# Nanobody mutations against a TubC docking domain protein

The target is a TubC N-terminal docking domain-containing protein from a Bacillota bacterium.

Target sequence: MVQLNAEDIIRGLKRLKSLAKQDILISSRAPDPELWLKTATARKEKYEALITLVEEHGVQRAYQIALDDYASLVALVPPDSDGSLTYAKGEEQALEIFFKTLGLNGDTLQDARSNRVEVGGA

Starting nanobody, numbered sequentially: QVQLVESGGGLVQAGGSLRLSCAVSGRTLYSSVIGWFRQAPGKEREFVATIDWSTGTTLYADSVKGRFTISRDTAKNMVFLQMNSLKIEDTALYYCAVSLMSPGYKSSEEDYFIYWGQGTQVTVSS

This is the structural model for those sequences.
Amino acid sequence: MVQLNAEDIIRGLKRLKSLAKQDILISSRAPDPELWLKTATARKEKYEALITLVEEHGVQRAYQIALDDYASLVALVPPDSDGSLTYAKGEEQALEIFFKTLGLNGDTLQDARSNRVEVGGA
Amino acid sequence: QVQLVESGGGLVQAGGSLRLSCAVSGRTLYSSVIGWFRQAPGKEREFVATIDWSTGTTLYADSVKGRFTISRDTAKNMVFLQMNSLKIEDTALYYCAVSLMSPGYKSSEEDYFIYWGQGTQVTVSS
Repeated sequence: MVQLNAEDIIRGLKRLKSLAKQDILISSRAPDPELWLKTATARKEKYEALITLVEEHGVQRAYQIALDDYASLVALVPPDSDGSLTYAKGEEQALEIFFKTLGLNGDTLQDARSNRVEVGGA
Repeated sequence: QVQLVESGGGLVQAGGSLRLSCAVSGRTLYSSVIGWFRQAPGKEREFVATIDWSTGTTLYADSVKGRFTISRDTAKNMVFLQMNSLKIEDTALYYCAVSLMSPGYKSSEEDYFIYWGQGTQVTVSS
């Protein structure tokens, strides 16, 4: 279980949202503009949702809800005639990046805790 | 900006019917669950019904099964709650809410719902 500062997580999510908004703005220049636009839009919207969840329920509850959401994205239904499969890929990207952010923050907190233990026991 | 606008509330006699509407704007609903929650005075907000936007799968609170029907219009980005056989106990402020997380088996949990409307009042009189 990862224990992280909510303010740090929200700041990271806001940066990720800003990067997704940039990807939306430049999507017309991408090799596949419709794919880029739809996936970047899905990432932006997922980061907005995650910010709200962290603000309202804290990091641990937001993480639990994000895991449930991620598990629900496993089922892919072809063909992608309405763009829902492409959107789901963007959602998956956002959740995977969020989990990596939590892991990196968890590793940082773990290092700080290890230093405290070494002072006491070393 | 995501907006949810409820309408259709009002005063109705017990045994009567009302149809609530929720218009959702400002985003796509591909992986969304949309639901109705209600809060009576002095009580905690409670789950009423949800619909999975993509599949149309519905879930109902036991207290409303057989009386309420949730439905959607994917072309208009709207969700509806048909309320029949209304009881005094159904008196509450009714909220439309959207979950951008697709919780599957946990779609009745309020924490999964991120965007909320202001609510529409339903008052059932004897």

All structures and binding outcomes here come from computation, not experiment.

## Ser31 to Thr

The nanobody's Ser31, in CDR1, hydrogen-bonds to the target's Glu91. What does an added methyl group do?

Result: The mutant ranks higher and becomes the baseline, the design to beat. Thr31 keeps the bond and adds contact with the target's Leu73, Ala88 and Glu91, probably filling spare room.

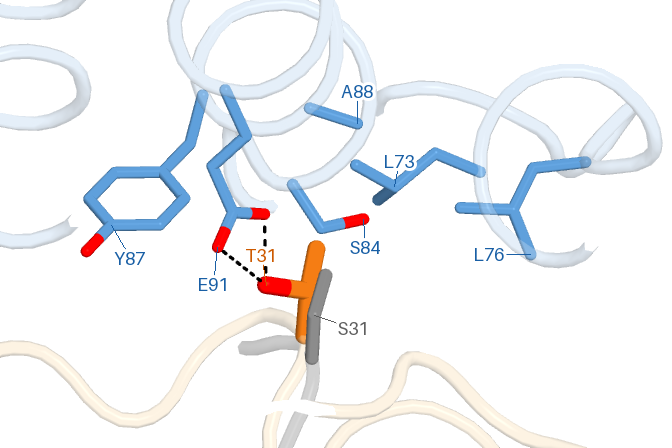
Ser31 to Thr near target Leu73, Ala88 and Glu91, with the old side chain gray, the new one orange and target residues blue. Throughout, dashed lines are the polar contacts of just the one model drawn; the text goes by what most predictions agree on, which may be fewer bonds.

## Arg27 to Glu

Arg27 in CDR1 lies against the target's Glu45 and hydrogen-bonds to its Tyr87. What happens when the charge is reversed?

Result: The calculation strongly disfavors this mutant and finds no reliable binding arrangement. Repulsion from Glu45 is a likely cause.

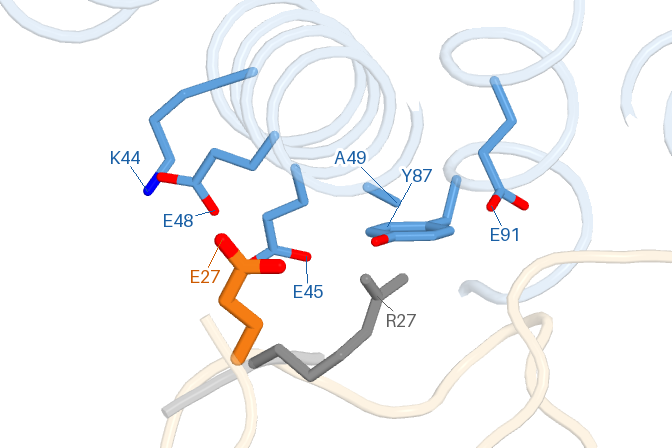
Arg27 to Glu, overlaid on the baseline's pose, near target Glu45 and Tyr87.

## Tyr112 to Phe

Tyr112 in CDR3 touches the target's Ile65 and Asp68, hydrogen-bonding to the latter. Does its hydroxyl matter?

Result: The mutant is expected to be a much weaker binder. The ring keeps both neighbors, but the hydrogen bond disappears, as do some CDR1 contacts. The hydroxyl appears to help anchor the nanobody.

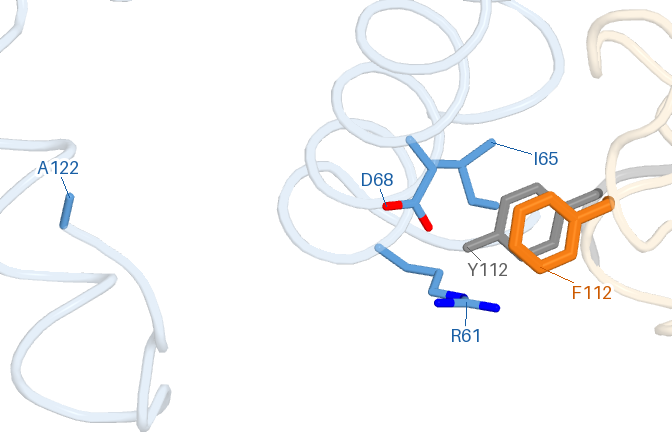
Tyr112 to Phe beside target Ile65 and Asp68.

## Leu100 to Phe

Leu100 in CDR3 touches the target's Ala49, and its backbone hydrogen-bonds to target Lys46. How does an aromatic ring fare here?

Result: This is a better predicted binder and the new baseline. Phe100 keeps the backbone bond and contacts target Lys46, Ala49, Leu50, Leu53, Ile65, Ala66 and Asp69. It seems to fill a largely hydrophobic pocket between helices.

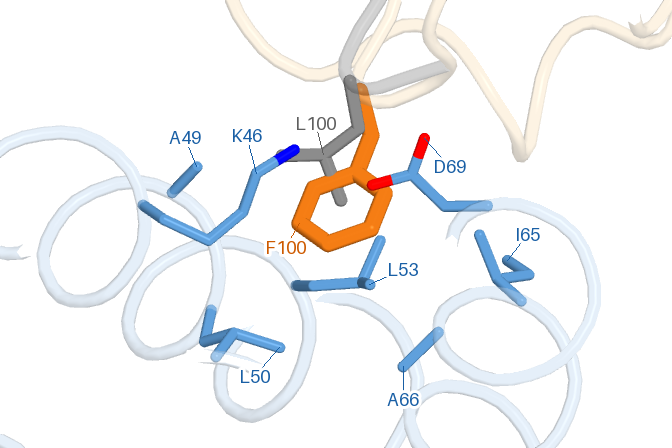
Leu100 to Phe among target Ala49, Leu50, Leu53 and Ile65.

## Gly26 to Tyr, Tyr30 to Glu, Gly104 to Pro and Asp111 to Lys

In CDR1, Gly26 grazes the target's Glu45, and Tyr30 rests on its Ser84 and Tyr87. In CDR3, Gly104 has no stable partner, while Asp111 engages target His57 and forms a salt bridge with Arg61. What do these mutations do together?

Result: The mutant ranks far lower, and its placement is uncertain. Lys111 could repel Arg61, Glu30 gives up a ring, and replacing glycines may strain the loops, but none can be singled out.

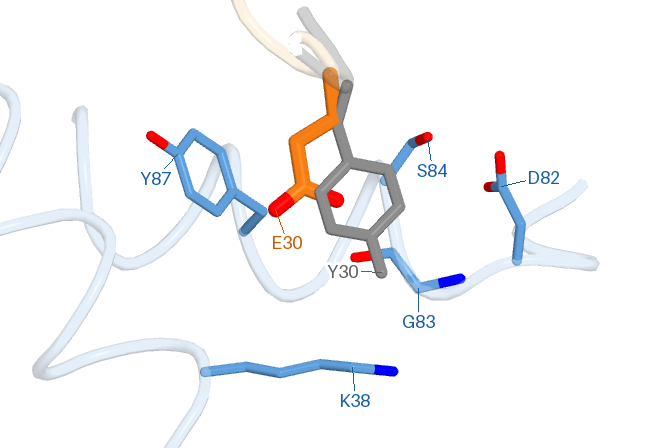
Tyr30 to Glu, overlaid on the baseline's pose, near target Ser84 and Tyr87.

## Thr28 to Ile

Thr28 in CDR1 hydrogen-bonds to the target's Glu45 through both backbone and side chain. How does a nonpolar replacement compare?

Result: Ile28 yields a much poorer predicted binder with no dependable docking position. Losing the hydroxyl probably leaves Glu45 facing a side chain that cannot satisfy it.

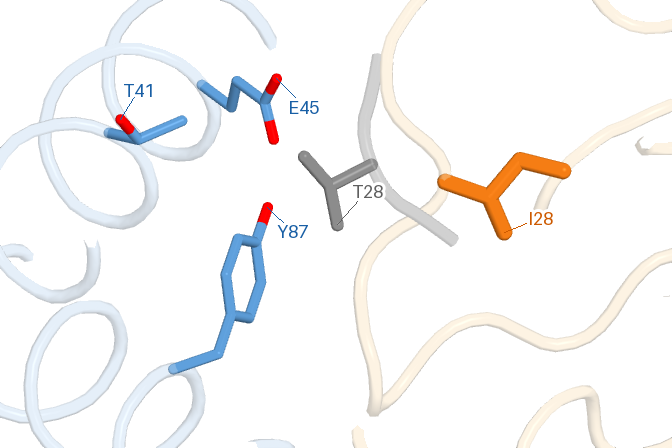
Thr28 to Ile, overlaid on the baseline's pose, near target Glu45 and Tyr87.

## Ser54 to Arg, Pro103 to Ser, Lys106 to Arg and Glu109 to Asp

Ser54 in CDR2 and Lys106 in CDR3 have no lasting target contact. Also in CDR3, Pro103 brushes the target's Leu76, and Glu109 forms a salt bridge with its Arg61. Where does this combination rank?

Result: It ranks higher, and all four mutations enter the baseline. Arg54 reaches target Ser84, the Ser103 backbone bonds to target Ser72, Asp109 keeps the bridge, and Arg106 stays unengaged. The nanobody's Ser102 also gains a bond to target Glu91. The new contacts may all contribute, but this mutant cannot separate them.

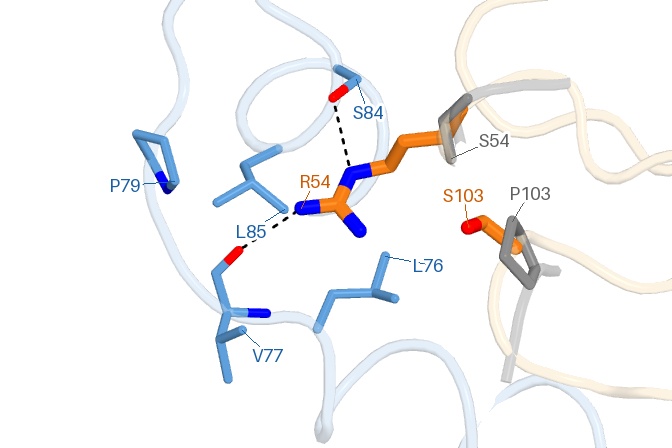
Ser54 to Arg and Pro103 to Ser near target Leu76, Pro79 and Ser84.

## Met101 to Ile

Met101 in CDR3 lies against the target's Asp68 and Asp69. Does branching make a difference?

Result: The ranking is about the same, so Met101 stays. Ile101 keeps those contacts and adds target Ile65, suggesting that either nonpolar shape fits.

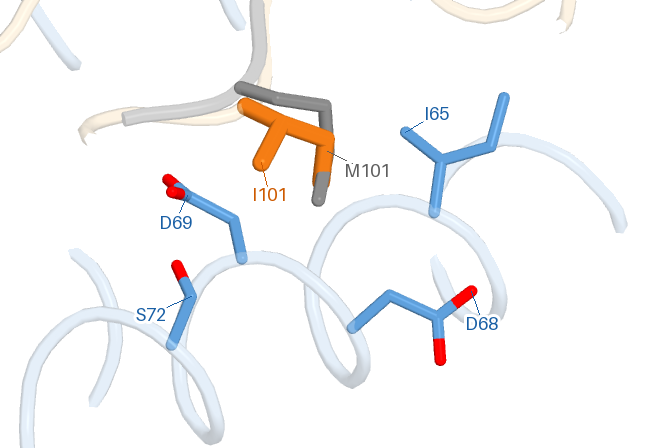
Met101 to Ile beside target Ile65, Asp68 and Asp69.

## Ser102 to Lys

Ser102 in CDR3 hydrogen-bonds to the target's Asp69 and Glu91 and touches its Leu73. How does a positive charge do between these acids?

Result: The mutant is strongly disfavored by the calculation. Lys102 retains the backbone bond to Asp69 but loses the side-chain bonds, and touches target Leu76 instead of Leu73. Lysine is probably too long for the site, despite its complementary charge.

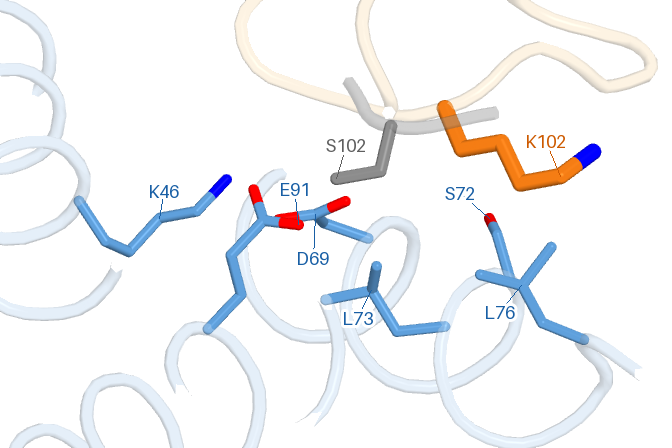
Ser102 to Lys near target Asp69, Leu76 and Glu91.

## Thr31 to Val

Thr31 now touches the target's Ser84 and Tyr87 and still bonds to its Glu91. What if a methyl replaces the hydroxyl?

Result: Predicted binding is essentially unchanged, and Thr31 remains. Val31 loses the bond but keeps the other contacts and adds target Ala88. Threonine's advantage over serine may therefore lie in its branched shape.

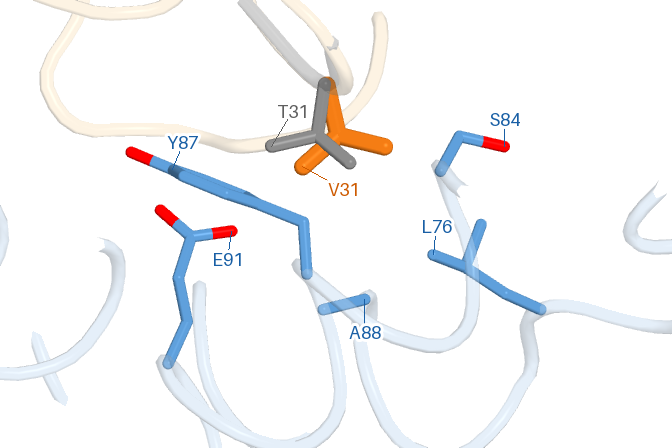
Thr31 to Val near target Tyr87, Ala88 and Glu91.

## Phe100 to Ile

Phe100 occupies the target pocket lined by Leu50, Leu53 and Ile65. How does a branched aliphatic residue compare?

Result: Ile100 is expected to make a weaker binder. Only the Ala49 contact and the backbone bond to Lys46 survive, so the pocket appears underfilled.

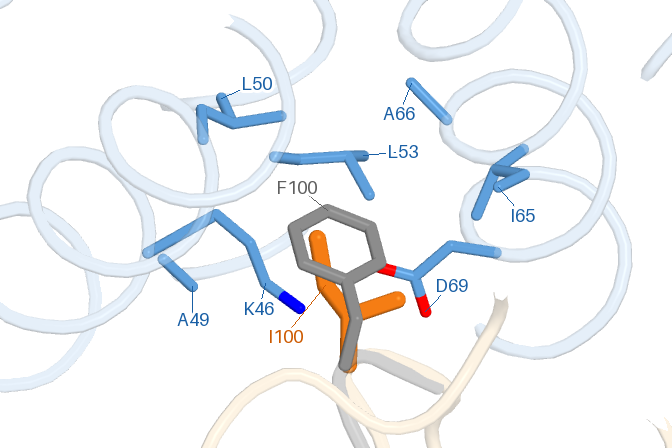
Phe100 to Ile near target Ala49, Leu50 and Leu53.

## Tyr30 to His, Arg54 to Lys, Phe100 to Tyr and Asp109 to Thr

Tyr30 bonds to the target's Lys38 and touches its Ser84 and Tyr87. Arg54 also meets Ser84, Phe100 sits in the pocket, and Asp109 pairs with target Arg61. What is the combined effect?

Result: This is a far poorer predicted binder. Lys54 still reaches Ser84, but His30 retains only Tyr87, Thr109 loses the salt bridge, and Tyr100 keeps just Ala49 and the Lys46 bond. The pocket may not accept a hydroxyl, though the blame cannot be apportioned.

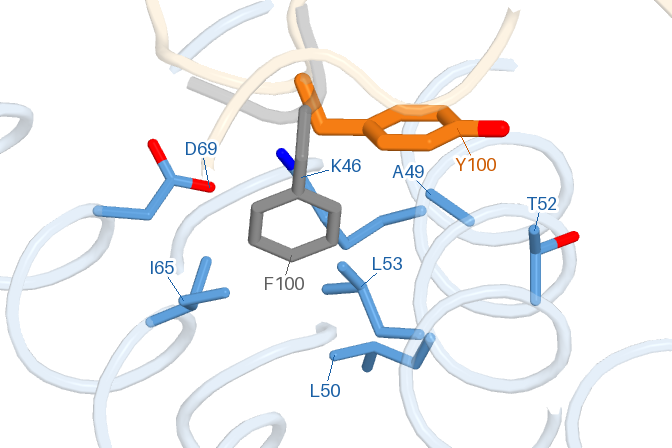
Phe100 to Tyr near target Ala49, Leu53 and Ile65.

## Phe100 to Leu

Phe100 reaches from the target's Ala49 across to its Ile65 and Ala66. How does the original leucine perform in the current baseline?

Result: The reversion ranks lower. Like isoleucine, Leu100 holds only Ala49 and the backbone bond to Lys46, again suggesting that the ring supplies the necessary reach.

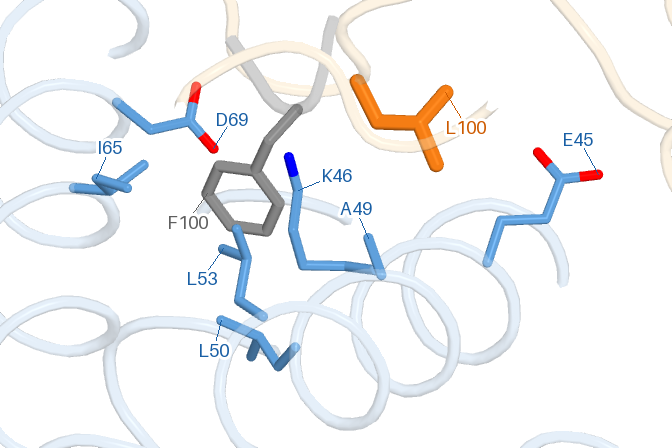
Phe100 to Leu near target Lys46, Ala49 and Leu53.

## Arg54 to Thr

Arg54 rests against the target's Ser84. What does a shorter, neutral side chain do?

Result: The calculation disfavors it. Thr54 only skims target Pro78, Pro79 and Ser84. Arginine's length probably helps here, and it may account for part of the earlier combined gain.

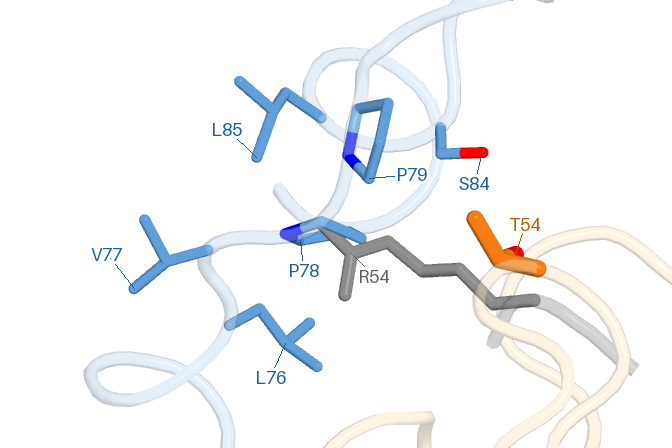
Arg54 to Thr near target Pro78, Pro79 and Ser84.

## Ser103 to Arg

The backbone of Ser103 hydrogen-bonds to the target's Ser72. What follows from a long, charged replacement?

Result: The mutant ranks about level with the baseline, which keeps Ser103. Arg103 trades the bond for contact with target Leu76, apparently an even exchange.

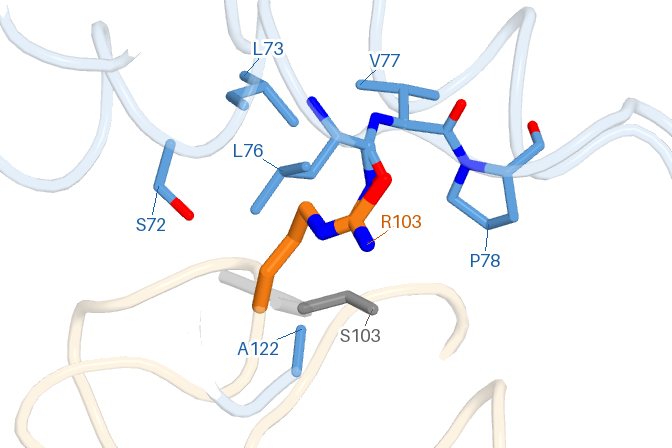
Ser103 to Arg near target Ser72 and Leu76.

## The final design

The best design carries Ser31 to Thr, Ser54 to Arg, Leu100 to Phe, Pro103 to Ser, Lys106 to Arg and Glu109 to Asp. It is expected to be a much stronger binder than the starting nanobody, and its interface is modelled with confidence.

Final sequence: QVQLVESGGGLVQAGGSLRLSCAVSGRTLYTSVIGWFRQAPGKEREFVATIDWRTGTTLYADSVKGRFTISRDTAKNMVFLQMNSLKIEDTALYYCAVSFMSSGYRSSDEDYFIYWGQGTQVTVSS

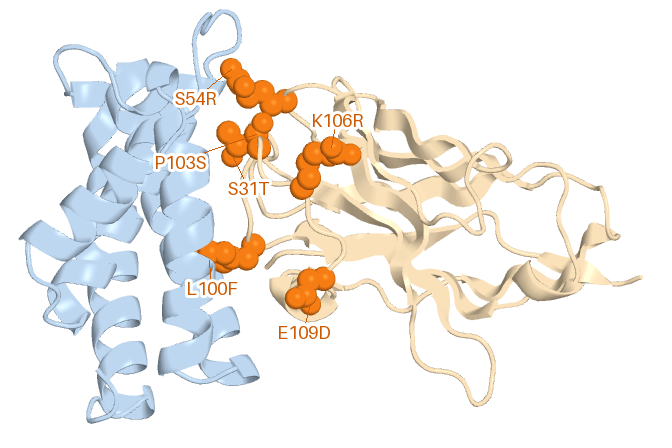
The final complex, with the target pale blue, the nanobody pale orange and side chains that differ from the start as orange spheres.

## What this target wants

The predictions favor Phe100 in the hydrophobic pocket formed by the target's Ala49, Leu50, Leu53, Ile65 and Ala66. They also favor hydroxyls facing the target's acids: Thr28 at Glu45, Tyr112 at Asp68, and the compact Ser102 between Asp69 and Glu91.

Elsewhere, the calculation prefers Arg27 beside target Glu45, a small branched residue at 31, and the long Arg54 reaching target Ser84. Tyr30 and the acids at 109 and 111, which pair with target Arg61, seem worth keeping, although they change only in combinations. Positions 101 and 103 tolerate the alternatives tried.

The predictions argue against a negative charge at 27, removing the hydroxyl at 28 or 112, a long side chain at 102, and leucine or isoleucine at 100.